Side-chain edits in a nanobody against a bacterial flavodoxin reductase family protein

The site posed the problem of covering a largely nonpolar surface while accommodating the polar groups within it. Aromatic and aliphatic side chains lay alongside an arginine and accessible backbone, and burying such polar groups without a partner generally costs energy. The target was a protein from Pseudomonadota in flavodoxin reductase (ferredoxin-NADPH reductase) family 1, possibly a single domain of it, and the binder was a 120-residue nanobody. All structures were modeled, and every effect on binding is a prediction rather than a measurement.

Target sequence: MITEPDGTFITARQFPQMVRFTPSPLHDGLHLTAPDGSSSLVRFTDFTPQDAPTEVWGNHFTARVAPTVINQWLSGFFSRDVQLRWVGRS

Starting nanobody sequence: QVQLQESGGGLVQAGGSLRLSCAASGRNFIITSAAWFRQTPGKEREFVAAIDLIFGEPLYADSVKGRLTISRGNAKNTVSLQMNVLKPDDTAVYYCAADVRSGSHAERYWGQGTQVTVSS

Computed backbone of the complex, before any changes:
């Protein structure tokens, strides 16, 4: 999922560019293709070990944050600070 | 304008299964995320599950993990909630909600609800 730095869930209604990303799940991570055709690979082990407070649909979770390089790459497309986050296992 | 309609509710014995469906209707829209909530009389509406339909990541309340599965439905503009190993405590009205984008316009819509009753 994509969030603001404070952990608030971002939807494509706020950021239309989000619908132009192509996520491809892998057994050990996620492959993302951006609207310009550039891509990034992030593995589940590359996410931060510390959980961050995350809010989705008014409900509170903890989630891990992607590496800074991934978040900077995403933020360029949204023209603001965003983070890729992953809740992971149940 | 977009309307959400839940279906698939009903009476089921404990340990049984139901599949709920939420169908969106309207013109020129995309569903970007969806959620299921449930409510019993006299209680606050409870979060059940959500899905990010762009990235496909599902999220669940702790009380339903491993038993309920939210997914994109088989029909266009449909979200499903597969409910397995149902318990009497799962008896509630189930509401779907969706974030919808139509052109430059974006809104959150709610369905009318569908009753699920689990008998012992």
């Amino acid at each position: 999922m994509i969030t603001e730095p404070d952990g608030t869930f971002i939807t494509a209604r706020q950021f239309p560019q989000m619908v132009r990303f192509t996520p491809s799940p892998l057994h050990d991570g996620l492959h993302l293709t951006a609207p310009d055709g550039s891509s990034s690979l992030v593995r589940f082990t590359d996410f931060t070990p510390q959980d961050a407070p995350t809010e989705v649909w008014g409900n509170h979770f903890t989630a891990r944050v992607a590496p800074t390089v991934i978040n900077q790459w995403l933020s360029g497309f949204f023209s603001r600070d965003v983070q890729l986050r992953w809740v992971g296992r149940s | 304008q977009v309307q959400l309609q839940e279906s698939g509710g009903g009476l089921v014995q404990a340990g049984g299964s139901l599949r709920l469906s939420c169908a969106a209707s309207g013109r020129n829209f995309i569903i970007t995320s969806a959620a299921w909530f449930r409510q019993t009389p006299g209680k606050e509406r409870e979060f059940v599950a959500a899905i990010d339909l762009i990235f496909g990541e599902p999220l669940y309340a702790d009380s339903v993990k491993g038993r309920l599965t939210i997914s994109r439905g088989n029909a266009k503009n449909t979200v499903s909630l597969q409910m397995n190993v149902l318990k009497p405590d799962d008896t509630a009205v189930y509401y779907c909600a969706a974030d919808v984008r139509s052109g430059s316009h974006a809104e959150r819509y709610w369905g009318q609800g569908t009753q699920v009753t689990v008998s012992s």

Residues were numbered sequentially along each chain, not by an antibody convention. In the starting model, the binder's A35, F37, F47, A50, A97, D99 and R108 gathered around the target's W57. The binder's CDR2 loop lay against nonpolar residues including the target's M1, I2, M18, P23 and L32, while CDR3 reached the target's R13 and P16. A script chose the edits, all in the binder, and each variant was built on the best design so far.

Variant 1. The edits were I54V and E57Q in CDR2 and R108E in CDR3. The binder's I54 had rested on the target's M18 and V19, its E57 had touched the target's W86 and hydrogen-bonded to the backbone of M1 and V87, and its R108 had lain against the target's W57. The binder with these edits was predicted to roughly match the starting design. V54 and E108 kept the same partners, while Q57 lost the hydrogen bonds but contacted the target's W86 and V87. The largely preserved packing may explain the tolerance, although opposing effects could have canceled. The edits were not kept.

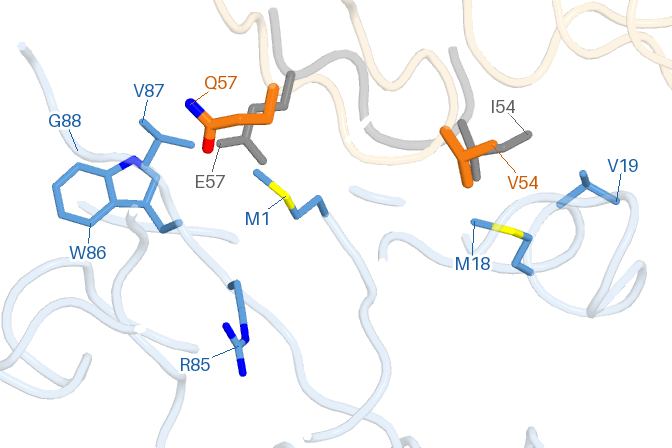
Binder edits E57Q and I54V near the target's M1, M18, V19, W86 and V87, with old side chains in gray, new ones in orange and target residues in blue. In every panel, a dashed line is a polar contact in that particular model; a bond that most other predictions lack is treated as absent in the text.

Variant 2. S33D in CDR1 was combined with E107G in CDR3. The binder's S33 had touched the target's F9, and its E107 had only grazed the target's R13. With these edits engineered in, the target was predicted to find the binder a tighter partner. D33 kept the F9 contact, reached the target's T11 and hydrogen-bonded to its W57, while G107 remained marginal. The binder's D99 also formed a salt bridge with the target's R13, though it and A50 no longer lay against the target's W57. A short carboxylate may suit the tryptophan, whose ring NH can donate a hydrogen bond, but neither edit was tested alone. This became the best design so far.

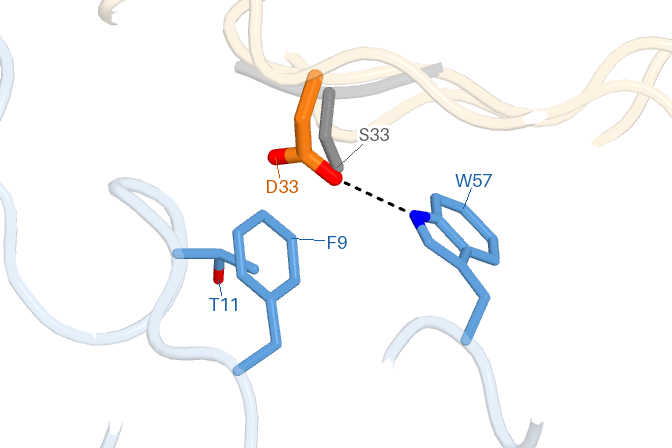
Binder edit S33D beside the target's F9, T11 and W57.

Variant 3. F55H in CDR2 was made with D99E and R108V in CDR3. The binder's F55 had sat among the target's I2, M18, P23 and L32, its D99 had paired with the target's R13, and its R108 had touched the target's R13 and W57. When these edits were made, predicted binding went down sharply, and they were discarded. No reliable bound arrangement emerged, so new contacts could not be assigned. A polar histidine may have suited the nonpolar patch poorly, and a longer acid may have disturbed the salt bridge.

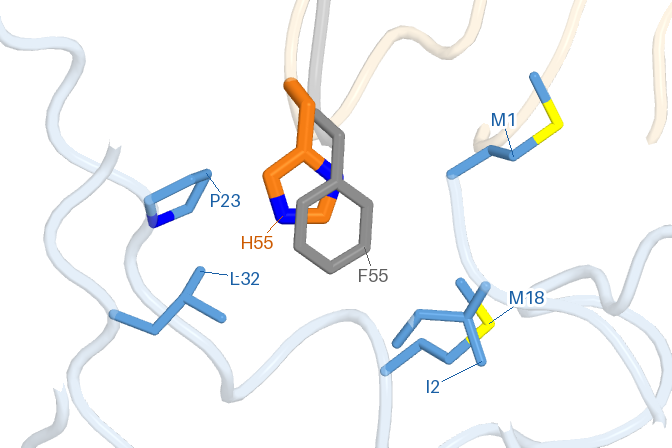
Binder edit F55H, laid onto the earlier design's pose, with the target's M1, I2, M18, P23 and L32.

Variant 4. T32I in CDR1 was paired with G107V in CDR3. The binder's T32 had touched the target's A12, and its G107 had lain at the fringe of the target's R13. The modeled interface was far worse than that of the best design so far, and the pair was dropped. The binder's placement was too uncertain to interpret. Both edits added bulk, which could have crowded the interface or altered a loop's shape.

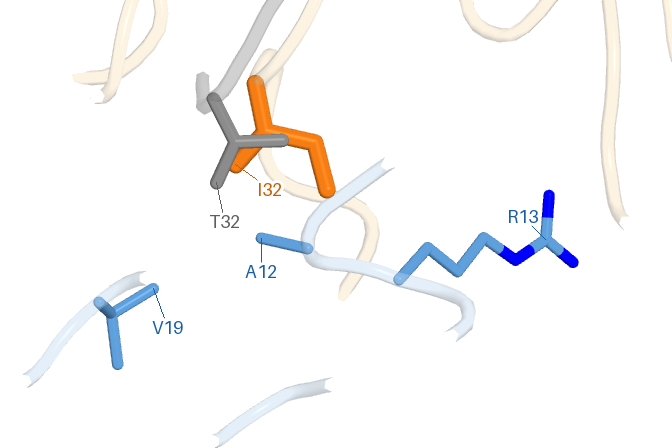
Binder edit T32I near the target's A12, R13 and V19.

Variant 5. D33M and A34V changed adjacent CDR1 positions. The binder's D33 had contacted the target's F9 and T11 and hydrogen-bonded to its W57, which the binder's A34 had only brushed. With these edits included, the binder was expected to underperform the best design so far. M33 lay against the target's F9, V56 and W57 without the hydrogen bond, and V34 made no lasting contact. The binder's D52 also lost the target's F9. Nonpolar packing apparently did not replace what aspartate had supplied, though A34V could have contributed. Neither edit was kept.

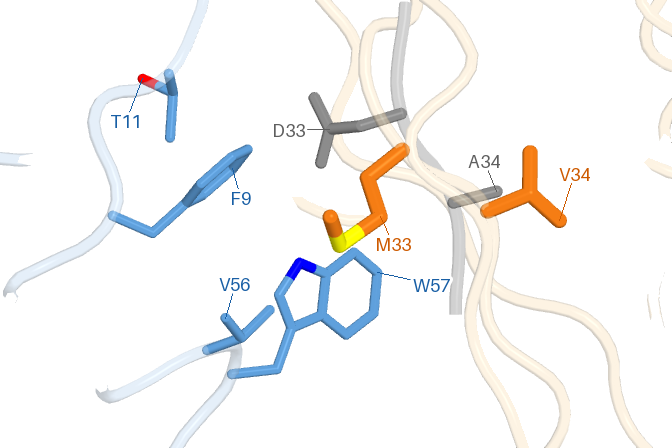
Binder edits D33M and A34V with the target's F9, T11, V56 and W57.

Variant 6. T32R in CDR1 accompanied F55L and L59I in CDR2. The binder's T32 had met the target's A12, its F55 had occupied the nonpolar patch around the target's I2 and P23, and its L59 had touched the target's M1, V56, F61 and V87. The edits greatly weakened predicted binding and were rejected. The model did not settle on a dependable complex. Both CDR2 edits preserved hydrophobicity but changed shape, while T32R put a long cation near the target's R13, so any of them could have been responsible.

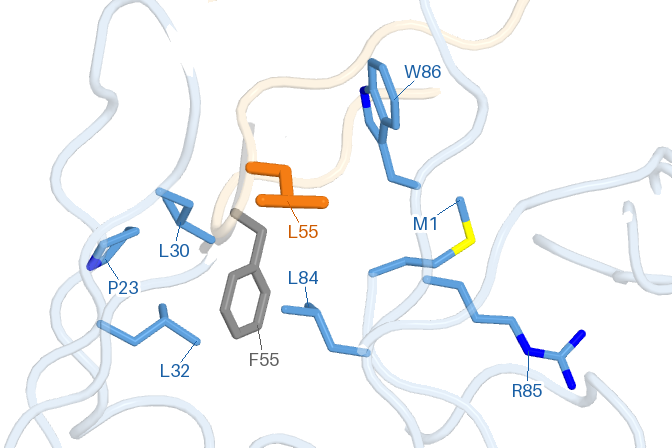
Binder edit F55L among the target's M1, P23, L30, L32 and L84.

Variant 7. T32S in CDR1 was joined by A98P and G107S in CDR3. The binder's T32 had rested on the target's A12, while A98 and G107 had only skimmed the target's W57 and R13, respectively. The binder with these edits was predicted to fall far short of the best design so far, and it was set aside. Its position on the target was unresolved. Serine removed threonine's methyl group, and the other edits restricted the backbone, so lost packing or a distorted CDR3 were both plausible.

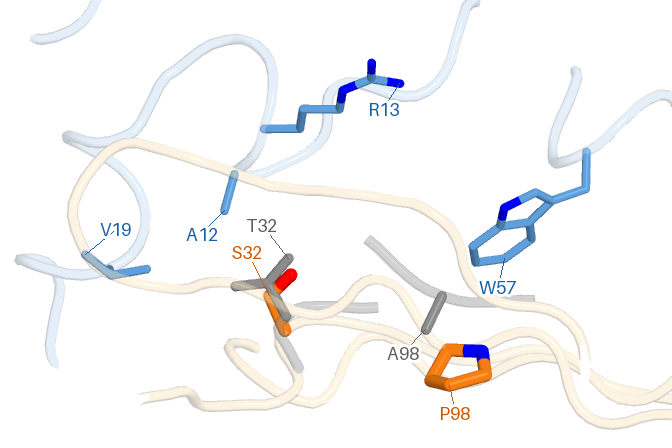
Binder edits T32S and A98P with the target's A12, R13, V19 and W57.

Variant 8. T32M and A35L were both in CDR1, where the binder's T32 had touched the target's A12 and its A35 the target's W57. With this pair engineered in, the target was predicted to find the binder a much looser partner, and the pair was not retained. No trustworthy binding geometry was obtained. Alanine may have left room for the tryptophan that leucine took away, although the change at binder position 32 could equally have been at fault.

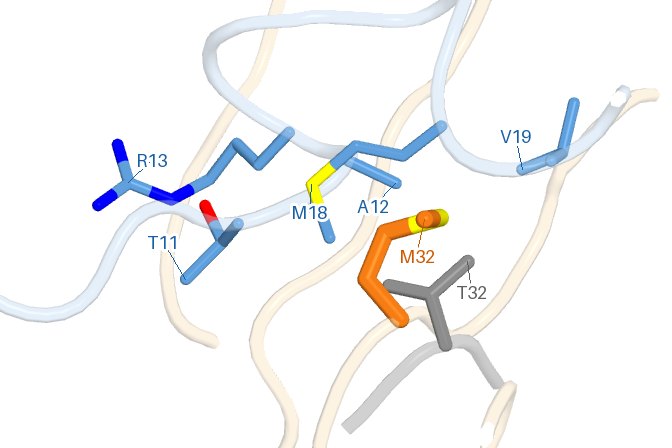
Binder edit T32M, laid onto the earlier design's pose, near the target's T11, A12, R13, M18 and V19.

Variant 9. D33M was made alone, replacing the CDR1 aspartate that had touched the target's F9 and T11 and hydrogen-bonded to its W57. When this edit was made, predicted binding went down. M33 again contacted the target's F9, V56 and W57 without a hydrogen bond, and the binder's D52 again lost the target's F9. Methionine was therefore sufficient for a loss without A34V, probably because it could not reproduce aspartate's compact polar fit. D33 was retained.

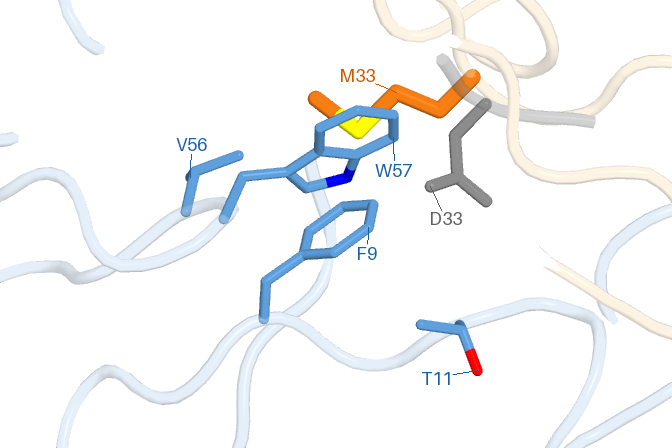
Binder edit D33M beside the target's F9, T11, V56 and W57.

Variant 10. A35W, E57V and A98W spanned all three CDRs. The binder's A35 had touched the target's W57, and A98 had lain at its edge. The binder's E57 had hydrogen-bonded to the target's backbone at M1 and V87 and contacted W86 and V87. The computed interface was far poorer than that of the best design so far, and the edits were dropped. No convincing complex was found. The large rings probably crowded the space around the target's W57, and valine's side chain could not hydrogen-bond, but these effects were not separated.

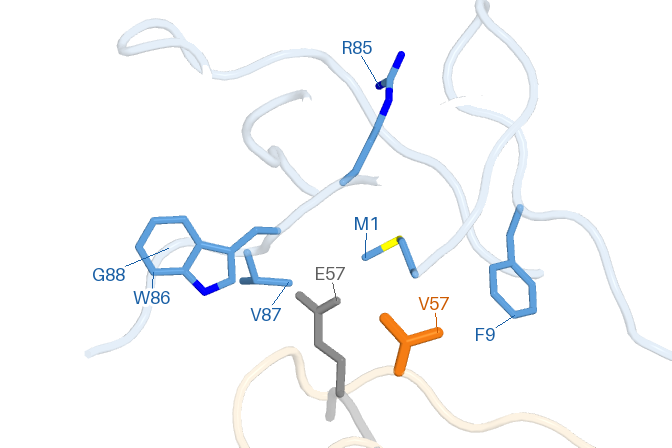
Binder edit E57V near the target's M1, R85, W86 and V87.

Variant 11. A106G removed a CDR3 methyl group from a residue that had rested against the target's R13. With this edit included, the binder was expected to track the best design so far closely. G106 hardly reached the target's R13, but the binder's R101 hydrogen-bonded to that residue's backbone, and its D99 regained contact with the target's W57. The methyl group thus seemed dispensable, or its loss was offset. The edit was not adopted at this step.

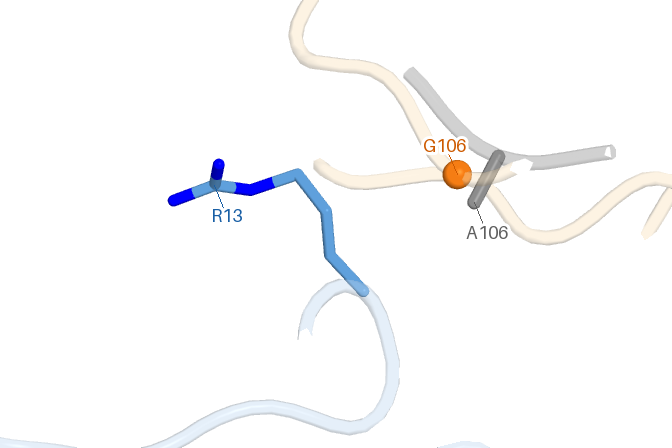
Binder edit A106G beside the target's R13.

Variant 12. F55M in CDR2 was combined with D99F and G107A in CDR3. The binder's F55 had contacted the target's I2, M18, P23 and L32, its D99 had formed the salt bridge to the target's R13, and its G107 had grazed that arginine. The edits severely weakened predicted binding and were discarded. The docking was too uncertain to show new contacts. Exchanging a rigid ring for a flexible chain and removing the arginine's acidic partner were both plausible causes.

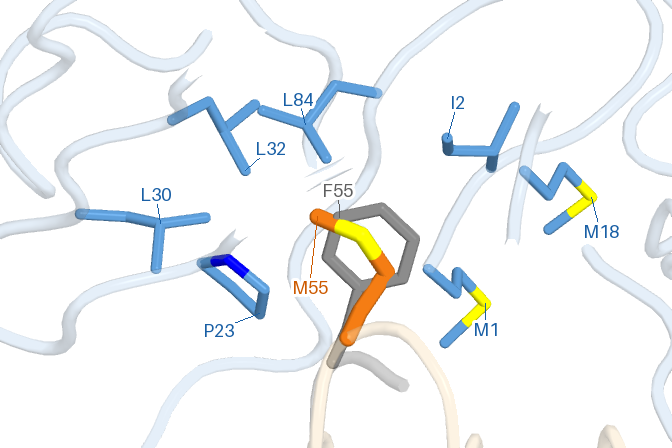
Binder edit F55M among the target's M1, I2, M18, P23, L30, L32 and L84.

Variant 13. L59R in CDR2 came with D99G and R108K in CDR3. The binder's L59 had lain against the target's M1, V56, F61 and V87, its D99 had paired with the target's R13, and its R108 had touched the target's R13 and W57. The binder with these edits was predicted to underperform the best design so far. Of leucine's partners, R59 kept only F61. G99 lost the salt bridge, although the binder's D33 formed one with the target's R13 instead, and K108 behaved much as arginine had. A charge in place of leucine's nonpolar packing was a likely cost, but was not isolated. The edits were not kept.

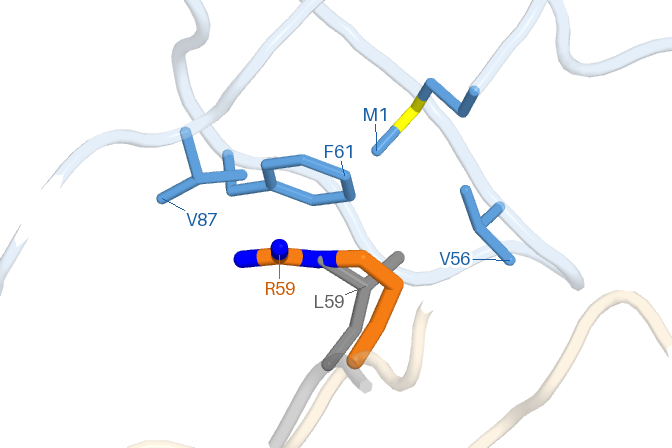
Binder edit L59R with the target's M1, V56, F61 and V87.

Variant 14. E57Q in CDR2 was made with R101L and A106G in CDR3. The binder's E57 had bonded to the target's backbone at M1 and V87 and touched W86 and V87. Its R101 had contacted the target's A12 and P16, and its A106 the target's R13. With these edits engineered in, the target was predicted to find the binder a tighter partner. Q57 touched the target's M1 and V87 without the hydrogen bonds, L101 lay on the target's P16 and V19, and G106 made little contact. Leucine plausibly suited that nonpolar surface and removed a positive charge near the target's R13. The other edits had appeared in neutral variants, which pointed toward R101L without proving it responsible. All three were carried forward.

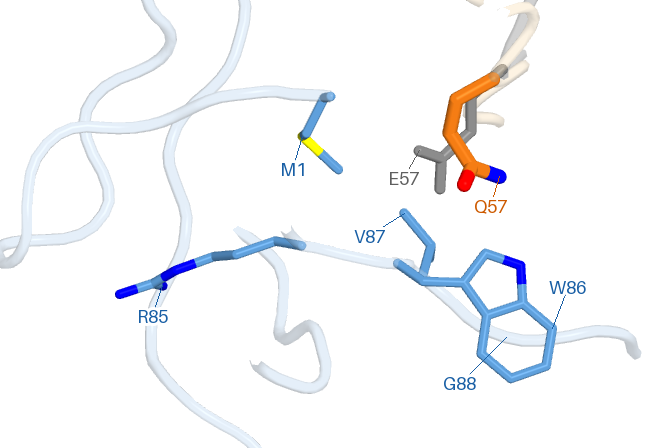
Binder edit E57Q near the target's M1, R85, W86 and V87.

Variant 15. G56N changed a CDR2 glycine that had made no persistent contact with the target. When this edit was made, predicted binding went up substantially. N56 did not engage the target either, but the neighboring binder residue F55 gained contacts with the target's M1 and L30, and the binder's Q57 hydrogen-bonded to the backbone of the target's V87. The effect was probably indirect: asparagine can adopt many of glycine's turn conformations with less flexibility, and may have steadied the loop. This became the best design so far.

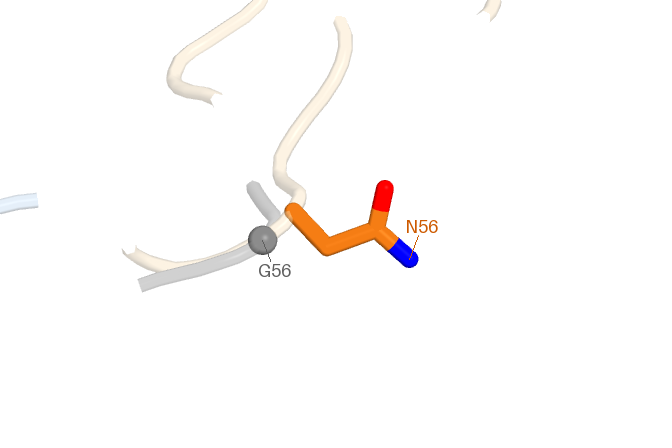
Binder edit G56N, with no target residue close enough to be drawn.

Variant 16. D33E added a methylene group to the CDR1 acid that had touched the target's F9 and hydrogen-bonded to its W57. The modeled interface was far worse than that of the best design so far. E33 kept both interactions and also pressed against the target's W57. However, the binder's I30 lost the target's V19, and its F55 lost the target's M1 and L30 while gaining M18. The longer side chain may have preserved its hydrogen bond by shifting the binder and disturbing packing elsewhere. The edit was rejected.

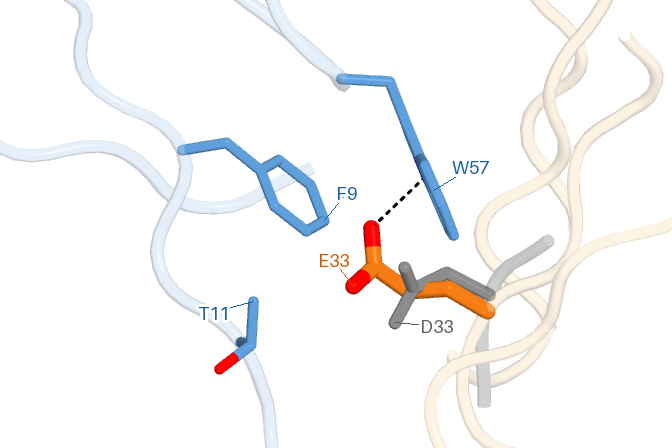
Binder edit D33E beside the target's F9, T11 and W57.

The best design overall was variant 15, which carried S33D, G56N, E57Q, R101L, A106G and E107G. It was predicted to bind far better than the starting nanobody, and its interface was modeled with confidence.

Final nanobody sequence: QVQLQESGGGLVQAGGSLRLSCAASGRNFIITDAAWFRQTPGKEREFVAAIDLIFNQPLYADSVKGRLTISRGNAKNTVSLQMNVLKPDDTAVYYCAADVLSGSHGGRYWGQGTQVTVSS

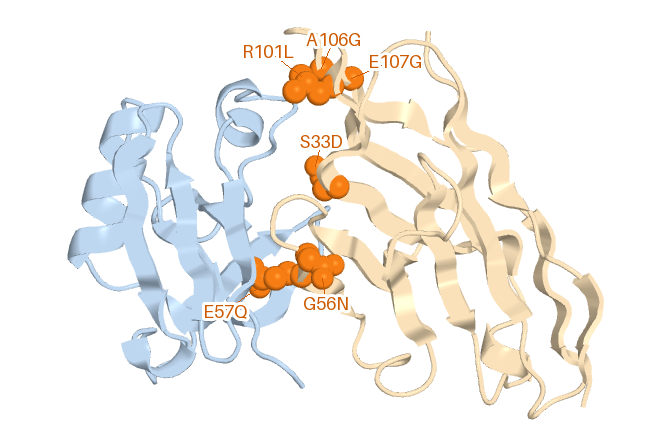
The whole final complex, with the target in pale blue, the binder in pale orange and side chains that differ from the start as orange spheres.

The predictions favored a binder that enclosed the target's W57 with small residues at positions 35 and 97, framework phenylalanines at 37 and 47, and a hydrogen-bonding aspartate at 33. Both length and polarity appeared to matter at 33, since methionine and glutamate each lowered predicted binding on their own. In CDR2, they favored F55 against the target's M1, I2, P23, L30, L32 and L84, and L59 against its M1, V56, F61 and V87. Asparagine at binder position 56 helped without touching the target, and Q57 offered hydrogen bonds to the target's backbone at R85 and V87. In CDR3, the favored arrangement paired D99 with the target's R13 and laid L101 on its P16 and V19.

The predictions argued against added bulk at binder positions 35 and 98, a charge at 59, and replacement of T32, F55, D99 or G107. Those edits were tested only in combination, so these cautions were less certain than the results at positions 33 and 56.